The target is a phage head-tail joining protein from Alphaproteobacteria. Its binding site spans several strands, which offer a tryptophan and accessible backbone groups, and neighbouring loops rich in small residues.

Target sequence: MKRPVLNRKLSLEEPVRTPDGAGGFTQSWQVLGEHWAQVKPGSGRERAAGFATVSSIAFRITVRAAPDGAPSRPKPDQRFRDGSRIFRILAVTEADAGAQFLTCFAQEEVSA

Starting design, a 90-residue minibinder: GKKTYKFEYYYDEYGNIYVWQAIEIDKNGNPLAPILLDDEFYSKPKEIPGKDGKIKRATIEIEVDEDASLEEIVKKFKEKAKEKVKKELQ

Predicted starting complex, target first:
């Protein structure tokens, strides 16, 4: 594997669900750490726009692997944030034989 | 002049230190660029003792002369991080 160029700073966030006192939950996001990352486009996917549909764009985000069990190790259902841009993590795999890097398969959430 | 590097690392209950990320910062703590350490300076995730145990994250800022070598930067980090981790584990 070619050594990734980690030139983008992304915040890794996890969802936090808090009971709302009415049988439901309020969701917020907690920052787990700041990652230096390589962000590359993946296969694009467009859906026909509707009043309830959001277009998503696939990305591959490569970061240095935090240790197993560390809070900063990315997991599915977490997200990366770059300012107003949000990348939802769908899957994480080791990018190289030495497991020094992780590839996060992500989709950018685009607001209408 | 001087340069400052922020090292982000993990440590375990035995005091072993595992480097995760290193970055050059300005005087205000803003990131400038990732430092390009050789891969052997980073800990491999699967080699951490007690992989079922808890590890903790910490950071340390290292100030060096502008012309300091990478080896000198890493040496200074290791010395300061060992002292800090020893204090934390008391």
């Amino acid at each position: 594997m070619k050594r990734p160029v980690l030139n983008r700073k992304l915040s890794l966030e996890e969802p936090v669900r808090t009971p709302d006192g009415a049988g439901g939950f309020t969701q917020s996001w907690q920052v787990l750490g700041e990652h230096w990352a390589q962000v590359k486009p993946g296969s694009g996917r467009e859906r026909a726009a509707g009043f309830a549909t959001v277009s998503s764009i696939a990305f591959r985000i490569t970061v240095r692997a935090a240790p197993d069990g560390a809070p900063s190790r990315p997991k599915p259902d977490q997200r990366f944030r770059d300012g107003s841009r949000i990348f939802r993590i769908l899957a994480v795999t080791e990018a190289d034989a030495g497991a020094q890097f992780l590839t996060c398969f992500a989709q950018e959430e685009v607001s209408a | 002049g001087k340069k400052t590097y922020k090292f982000e690392y993990y440590y375990d209950e035995y005091g072993n230190i595992y480097v995760w990320q290193a970055i050059e910062i300005d005087k205000n703590g803003n990131p400038l660029a990732p430092i390009l350490l050789d891969d052997e300076f980073y800990s491999k995730p699967k080699e951490i003792p007690g992989k079922d145990g808890k590890i903790k994250r910490a950071t340390i800022e290292i100030e060096v002369d502008e012309d300091a070598s990478l080896e000198e930067i890493v040496k200074k980090f290791k010395e300061k991080a060992k002292e800090k981790v020893k204090k934390e584990l008391q």

The site includes target Glu34, His35, Trp36 and Arg64 on the strands, and Ala65, Ala66, Pro67, Ala70 and Ser72 in a loop. Residues below belong to the binder unless marked as the target's. Each mutant is ranked against the parent sequence, the best design up to that point. All structures and binding effects come from computation, not measurement.

L32I/S43G changes a strand residue and a loop residue, neither in steady contact with the target. The pair seems to enhance predicted affinity and is carried forward. Ile32 only grazes target Trp36, as Gly43 does target Gln100, so the contacts do not explain the gain.

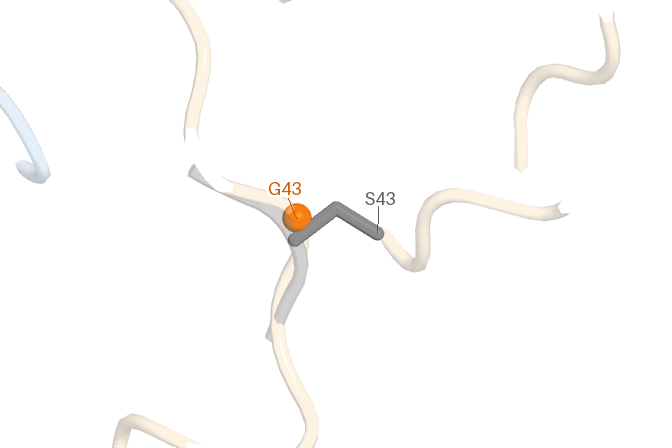
S43G, with no target residue near enough to draw; close-ups show the old side chain in gray, the new in orange and target residues in blue. Each close-up shows one of several predicted models, with close polar atoms joined by dashes; the text goes by what most predictions agree on, which may be fewer bonds.

I23Y replaces a second-strand isoleucine that rests against target Trp36. With this mutation, engagement is predicted to be greatly enhanced, and Tyr23 joins the parent sequence. It meets the same tryptophan, and its flat ring probably fits the indole better than a branched chain does.

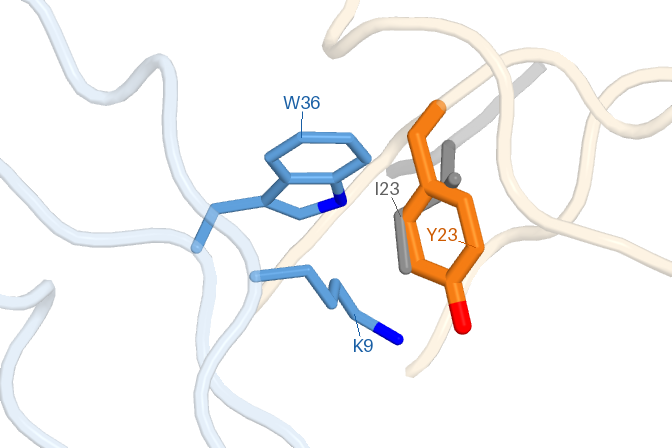
I23Y beside target Lys9 and Trp36.

Y18K/Q21E/Y23M alters the second strand. Tyr18 hydrogen-bonds to the backbone of target Ala65 and lies against target Pro67, Gln21 bonds to the backbone of target Glu34 and Trp36, and Tyr23 covers that tryptophan. This mutant should come out far behind the parent sequence. No reliable binding pose emerges, perhaps because two rings and an amide donor disappear together.

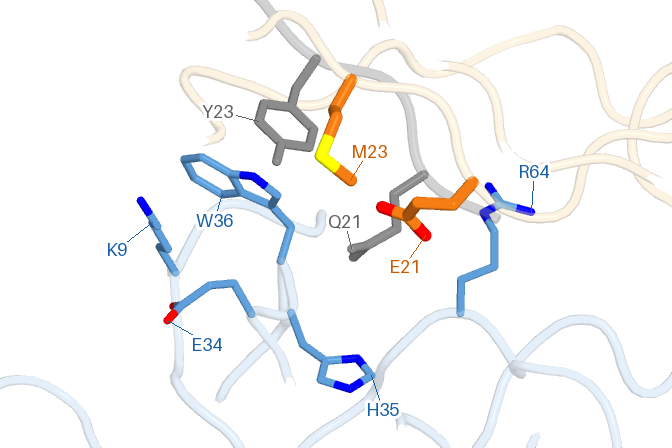
Q21E/Y23M with target Lys9, Glu34, His35, Trp36 and Arg64.

In A33Q/P34N/Y42R, the original Ala33 brushes target Trp36, Pro34 sits against it, and Tyr42 leans on target Arg64. In a word, the prediction is neutral, and the parent sequence stays. Arg42 hydrogen-bonds to target Gln100 but brings positive charge near target Arg64. Leu36 gains packing while Asp39 loses its salt bridge to target Arg3, so gains and losses may cancel.

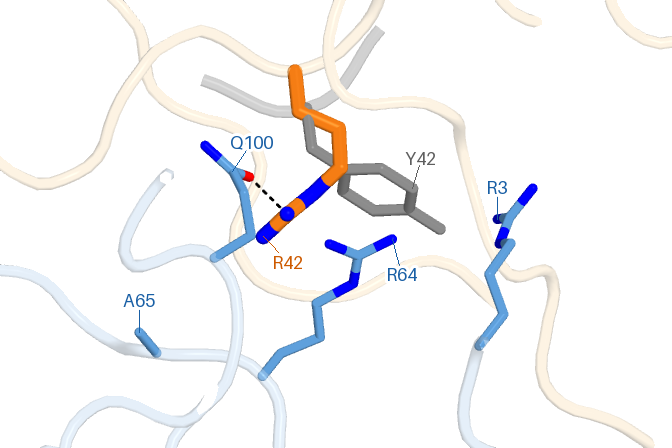
Y42R with target Arg3, Arg64, Ala65 and Gln100.

Q21H/R57Q replaces Gln21, bonded to the backbone of target Glu34 and Trp36, and fourth-strand Arg57, bonded to target Ser72 and the backbone of target Leu32. The expected effect is much weaker binding. His21 and Gln57 merely rest against target Trp36 and Pro71, respectively, and bonds from Trp20 and Asp39 to target Arg64 vanish. Histidine probably cannot reproduce glutamine's bonding geometry, though its effect is not isolated.

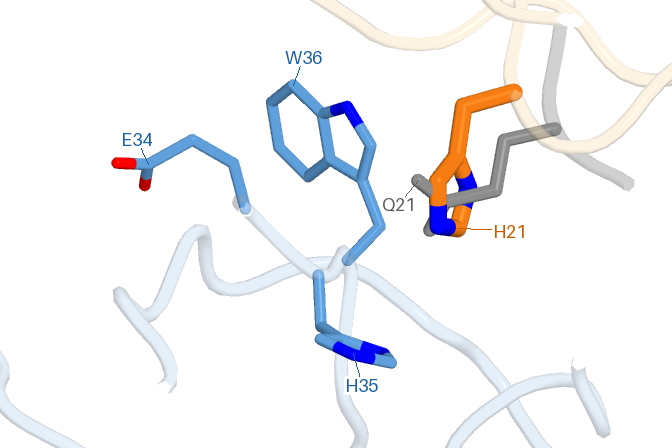
Q21H against target Glu34, His35 and Trp36.

Y18R/L37Q/P45Y changes Tyr18, on target Ala65 and Pro67, and two loop residues: Leu37, which skims target Arg3, and Pro45, which nestles against target Ala65 and Ala99. Computed affinity turns out far lower. There is no dependable pose to interpret, but tyrosine may be too bulky for the proline's place, and arginine may suit the nonpolar target loop poorly.

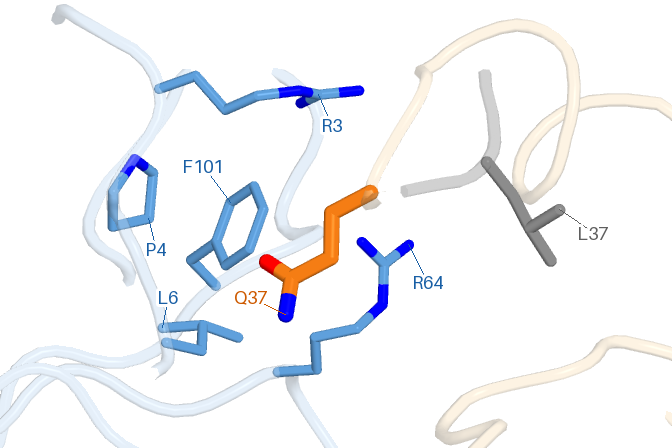
L37Q among target Arg3, Pro4, Leu6, Arg64 and Phe101.

W20L/I48S shrinks two side chains. Trp20 contacts target His35, Arg64, Ala66 and Ser72 and hydrogen-bonds to that arginine's backbone, while Ile48 touches target Pro67. The pair seems to diminish predicted affinity sharply. Leu20 reaches only target Arg64 and Ala66, and Ser48 makes no lasting contact. Losing the indole's broad face and hydrogen bond is a plausible cause.

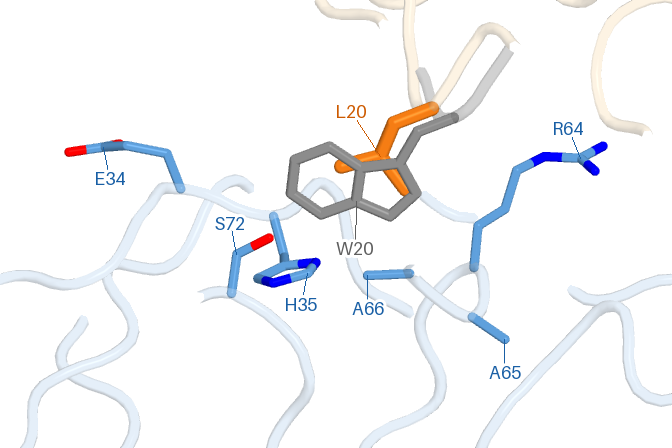
W20L with target His35, Arg64, Ala66 and Ser72.

P34N/K46R/I48K involves Pro34 on target Trp36, Lys46 salt-bridged to target Glu94, and Ile48 on target Pro67. Engagement is expected to be roughly preserved, and the mutations are not kept. Asn34 and Arg46 maintain those contacts, with Arg46 adding a bond to the backbone of target Ala97. Lys48 only grazes target Asp68, but Pro49 now meets target Pro67, which may compensate.

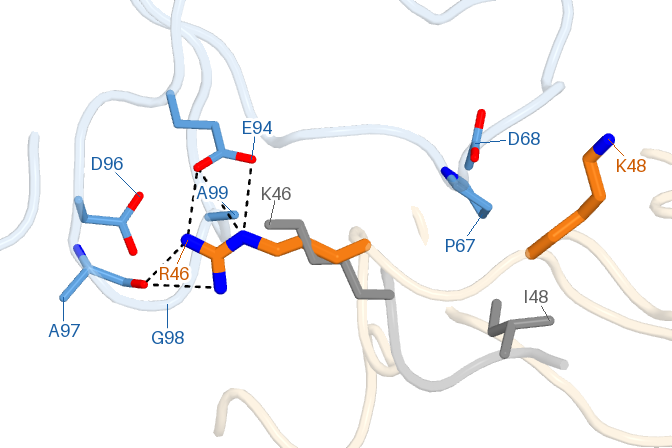
K46R/I48K near target Pro67, Asp68, Glu94, Ala97 and Ala99.

Q21T/Y42D swaps the glutamine that bonds to the target backbone and the tyrosine lying on target Arg64. It is predicted to finish far behind the parent sequence, and no trustworthy pose results. Threonine may be too short to reach the backbone, and aspartate, although opposite in charge to the arginine, lacks a ring to lay against it.

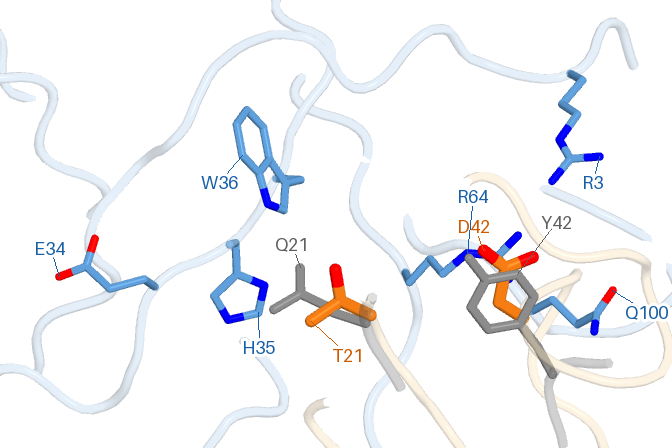
Q21T/Y42D laid onto the parent's pose, with target Arg3, Glu34, Trp36, Arg64 and Gln100.

P34F replaces the third-strand proline beside target Trp36. The computed verdict is neutral, so Pro34 stays. Phe34 touches target Leu6, Trp36 and Arg64, and the second strand gains hydrogen bonds to that arginine. Asp39 loses its salt bridge to the same residue, possibly offsetting the additions.

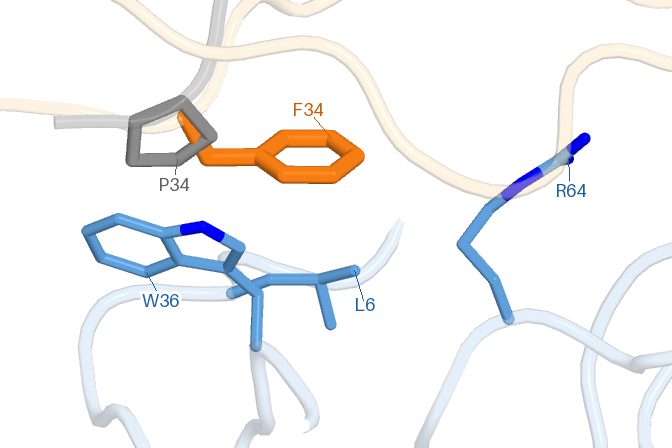
P34F with target Leu6, Trp36 and Arg64.

Y18R/D38S/R57Y changes Tyr18 on target Ala65 and Pro67, Asp38 with no steady partner, and Arg57, bonded to target Leu32 and Ser72. Modelled binding gets much weaker. Without a credible pose the cause is uncertain, although every mutant so far that lacks Tyr18 fares badly.

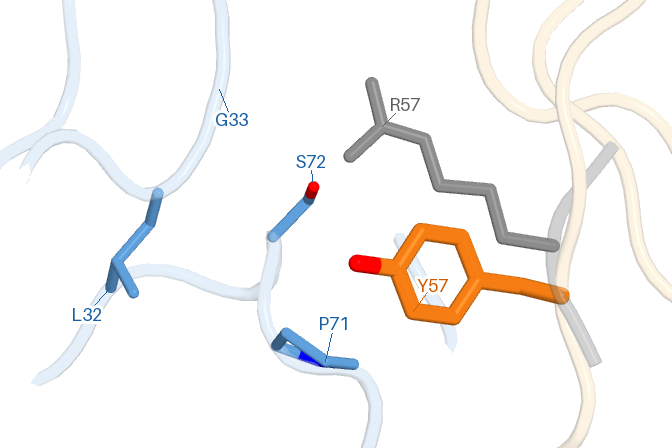
R57Y near target Leu32, Gly33, Pro71 and Ser72.

Y18I/Y23F/I32M replaces Tyr18 at the same target loop, along with Tyr23 and Ile32, which touch target Trp36 firmly and faintly, respectively. Predicted affinity turns out lower. Phe23 and Met32 keep similar contacts, whereas Ile18 loses the backbone hydrogen bond and scarcely reaches target Pro67. That makes position 18 the likeliest source of the loss.

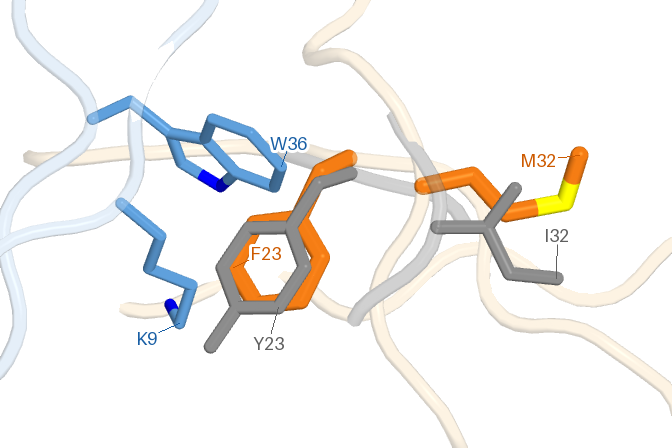
Y23F/I32M beside target Lys9 and Trp36.

In Y10W/L37W/Y42Q, first-strand Tyr10 starts out against target Ala66, Pro67 and Ala70 and bonded to target Ser72. Leu37 skims target Arg3, and Tyr42 lies on target Arg64. The combination seems to diminish modelled affinity greatly. Trp10 stays on the loop without the serine bond, Trp37 adds little, and Gln42 still meets the arginine. Losing either the Tyr10 hydroxyl or the Tyr42 ring could contribute.

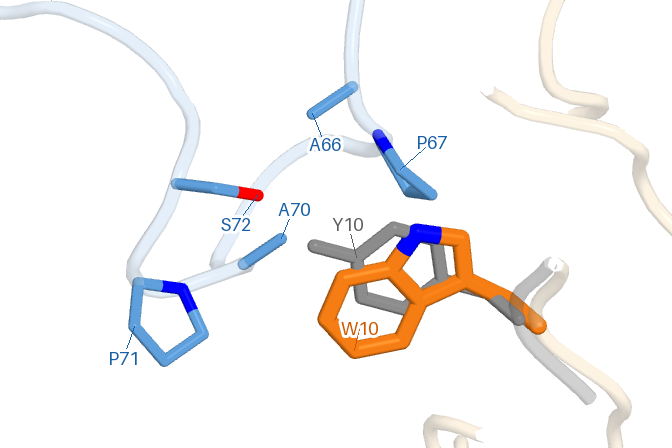
Y10W with target Ala66, Pro67, Ala70, Pro71 and Ser72.

Y18N/W20Y/A33E alters Tyr18 on target Ala65 and Pro67, Trp20 against target His35 and Arg64, and Ala33 at the fringe of target Trp36. Engagement is predicted to be impaired. Tyr20 retains the bond to the backbone of target Arg64 and adds one to target His35, so it may partly stand in for tryptophan. Glu33 remains peripheral, while Asn18 hardly touches target Pro67, again suggesting a need for Tyr18.

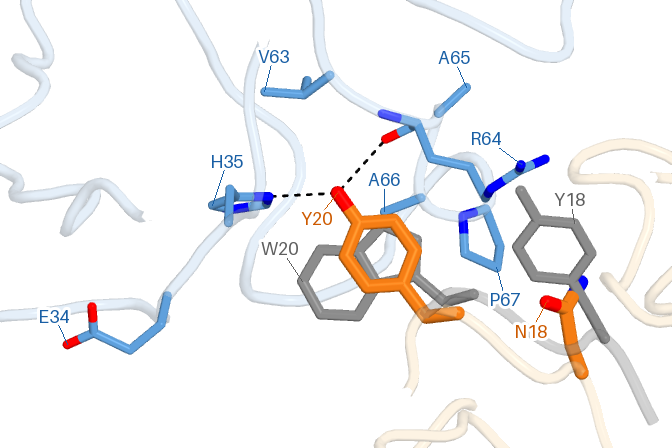
W20Y/Y18N with target His35, Arg64, Ala65, Ala66 and Pro67.

Q21Y/D39L replaces the backbone-binding Gln21 and loop residue Asp39, which forms salt bridges with target Arg3 and Arg64. This mutant should fall far behind the parent sequence. No convincing complex is predicted, plausibly because a bulky ring replaces the amide while the two arginines lose their countercharge.

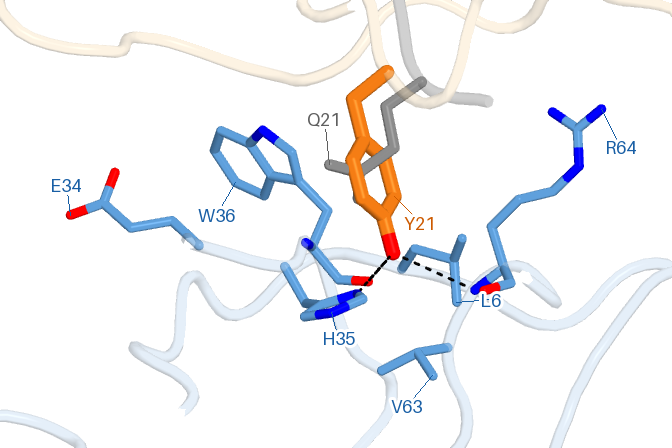
Q21Y with target Leu6, Glu34, His35, Trp36 and Arg64.

P31D/I48L/R57Y changes loop residue Pro31 against target Lys9 and Trp36, Ile48 on target Pro67, and Arg57, bonded to target Leu32 and Ser72. In a word, the prediction is better, and all three mutations enter the parent sequence. Asp31 keeps the proline's contacts and adds a salt bridge to target Lys9, while Leu48 and Tyr57 have no steady partners. The new charge pair is the probable benefit, though it is not tested alone.

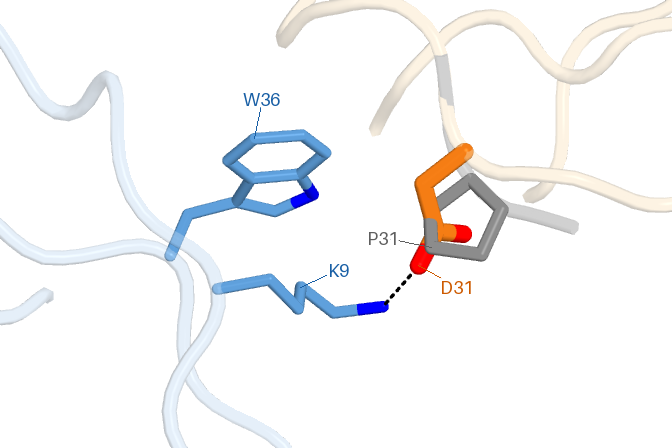
P31D beside target Lys9 and Trp36.

Q21N shortens by one methylene the side chain bonded to the backbone of target Glu34 and Trp36. Computed affinity turns out far lower. Asn21 touches the tryptophan but makes neither hydrogen bond. Since the amide is retained and nothing else is mutated, reach appears to be decisive.

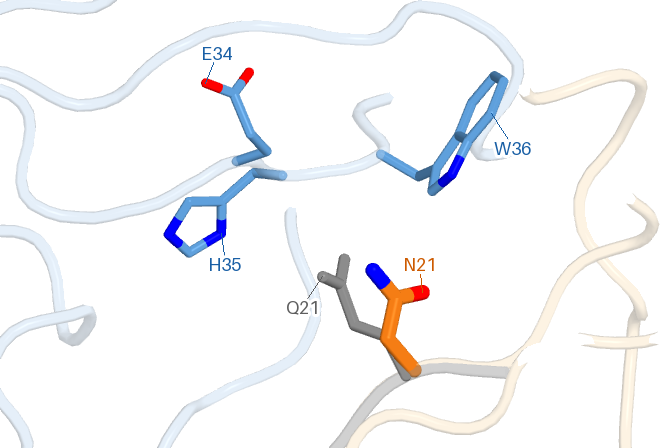
Q21N against target Glu34, His35 and Trp36.

The best design overall carries I23Y/P31D/L32I/S43G/I48L/R57Y. It ranks far above the start, and its interface is predicted with confidence.

Final sequence: GKKTYKFEYYYDEYGNIYVWQAYEIDKNGNDIAPILLDDEFYGKPKELPGKDGKIKYATIEIEVDEDASLEEIVKKFKEKAKEKVKKELQ

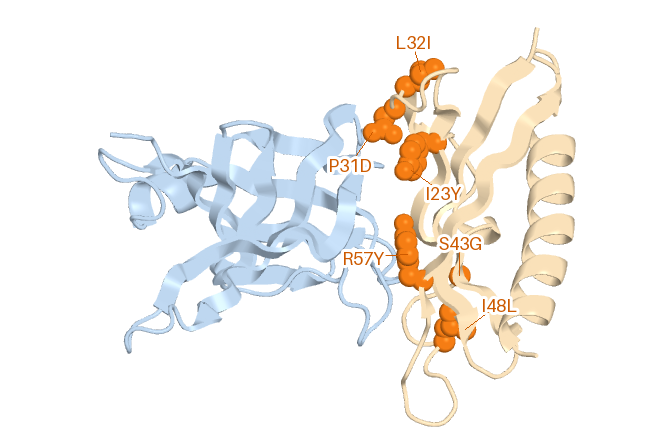
The final complex, with the target in pale blue, the binder in pale orange and side chains that differ from the start as orange spheres.

The predictions favor an interface built on the binder's second strand. Gln21 supplies an amide long enough to reach the backbone of target Glu34 and Trp36. Tyr23 lays a ring on target Trp36 and, in the final design, hydrogen-bonds to target Lys9. Evidence from combined mutations also supports Tyr18, Trp20 and first-strand Tyr10, aromatics that both pack and hydrogen-bond along the target stretch from Arg64 to Ser72.

Around this core, the favored design pairs opposite charges: Asp31 with target Lys9, Asp39 with target Arg3 and Arg64, and a basic residue at 46 with target Glu94. It also keeps Tyr42 and Pro45 for packing. Binder positions 33, 34 and 48 appear tolerant, and the Arg57 hydrogen bonds seem dispensable. The predictions argue against replacing Gln21, even with asparagine, and against giving up the aromatic rings at 18, 20 or 23.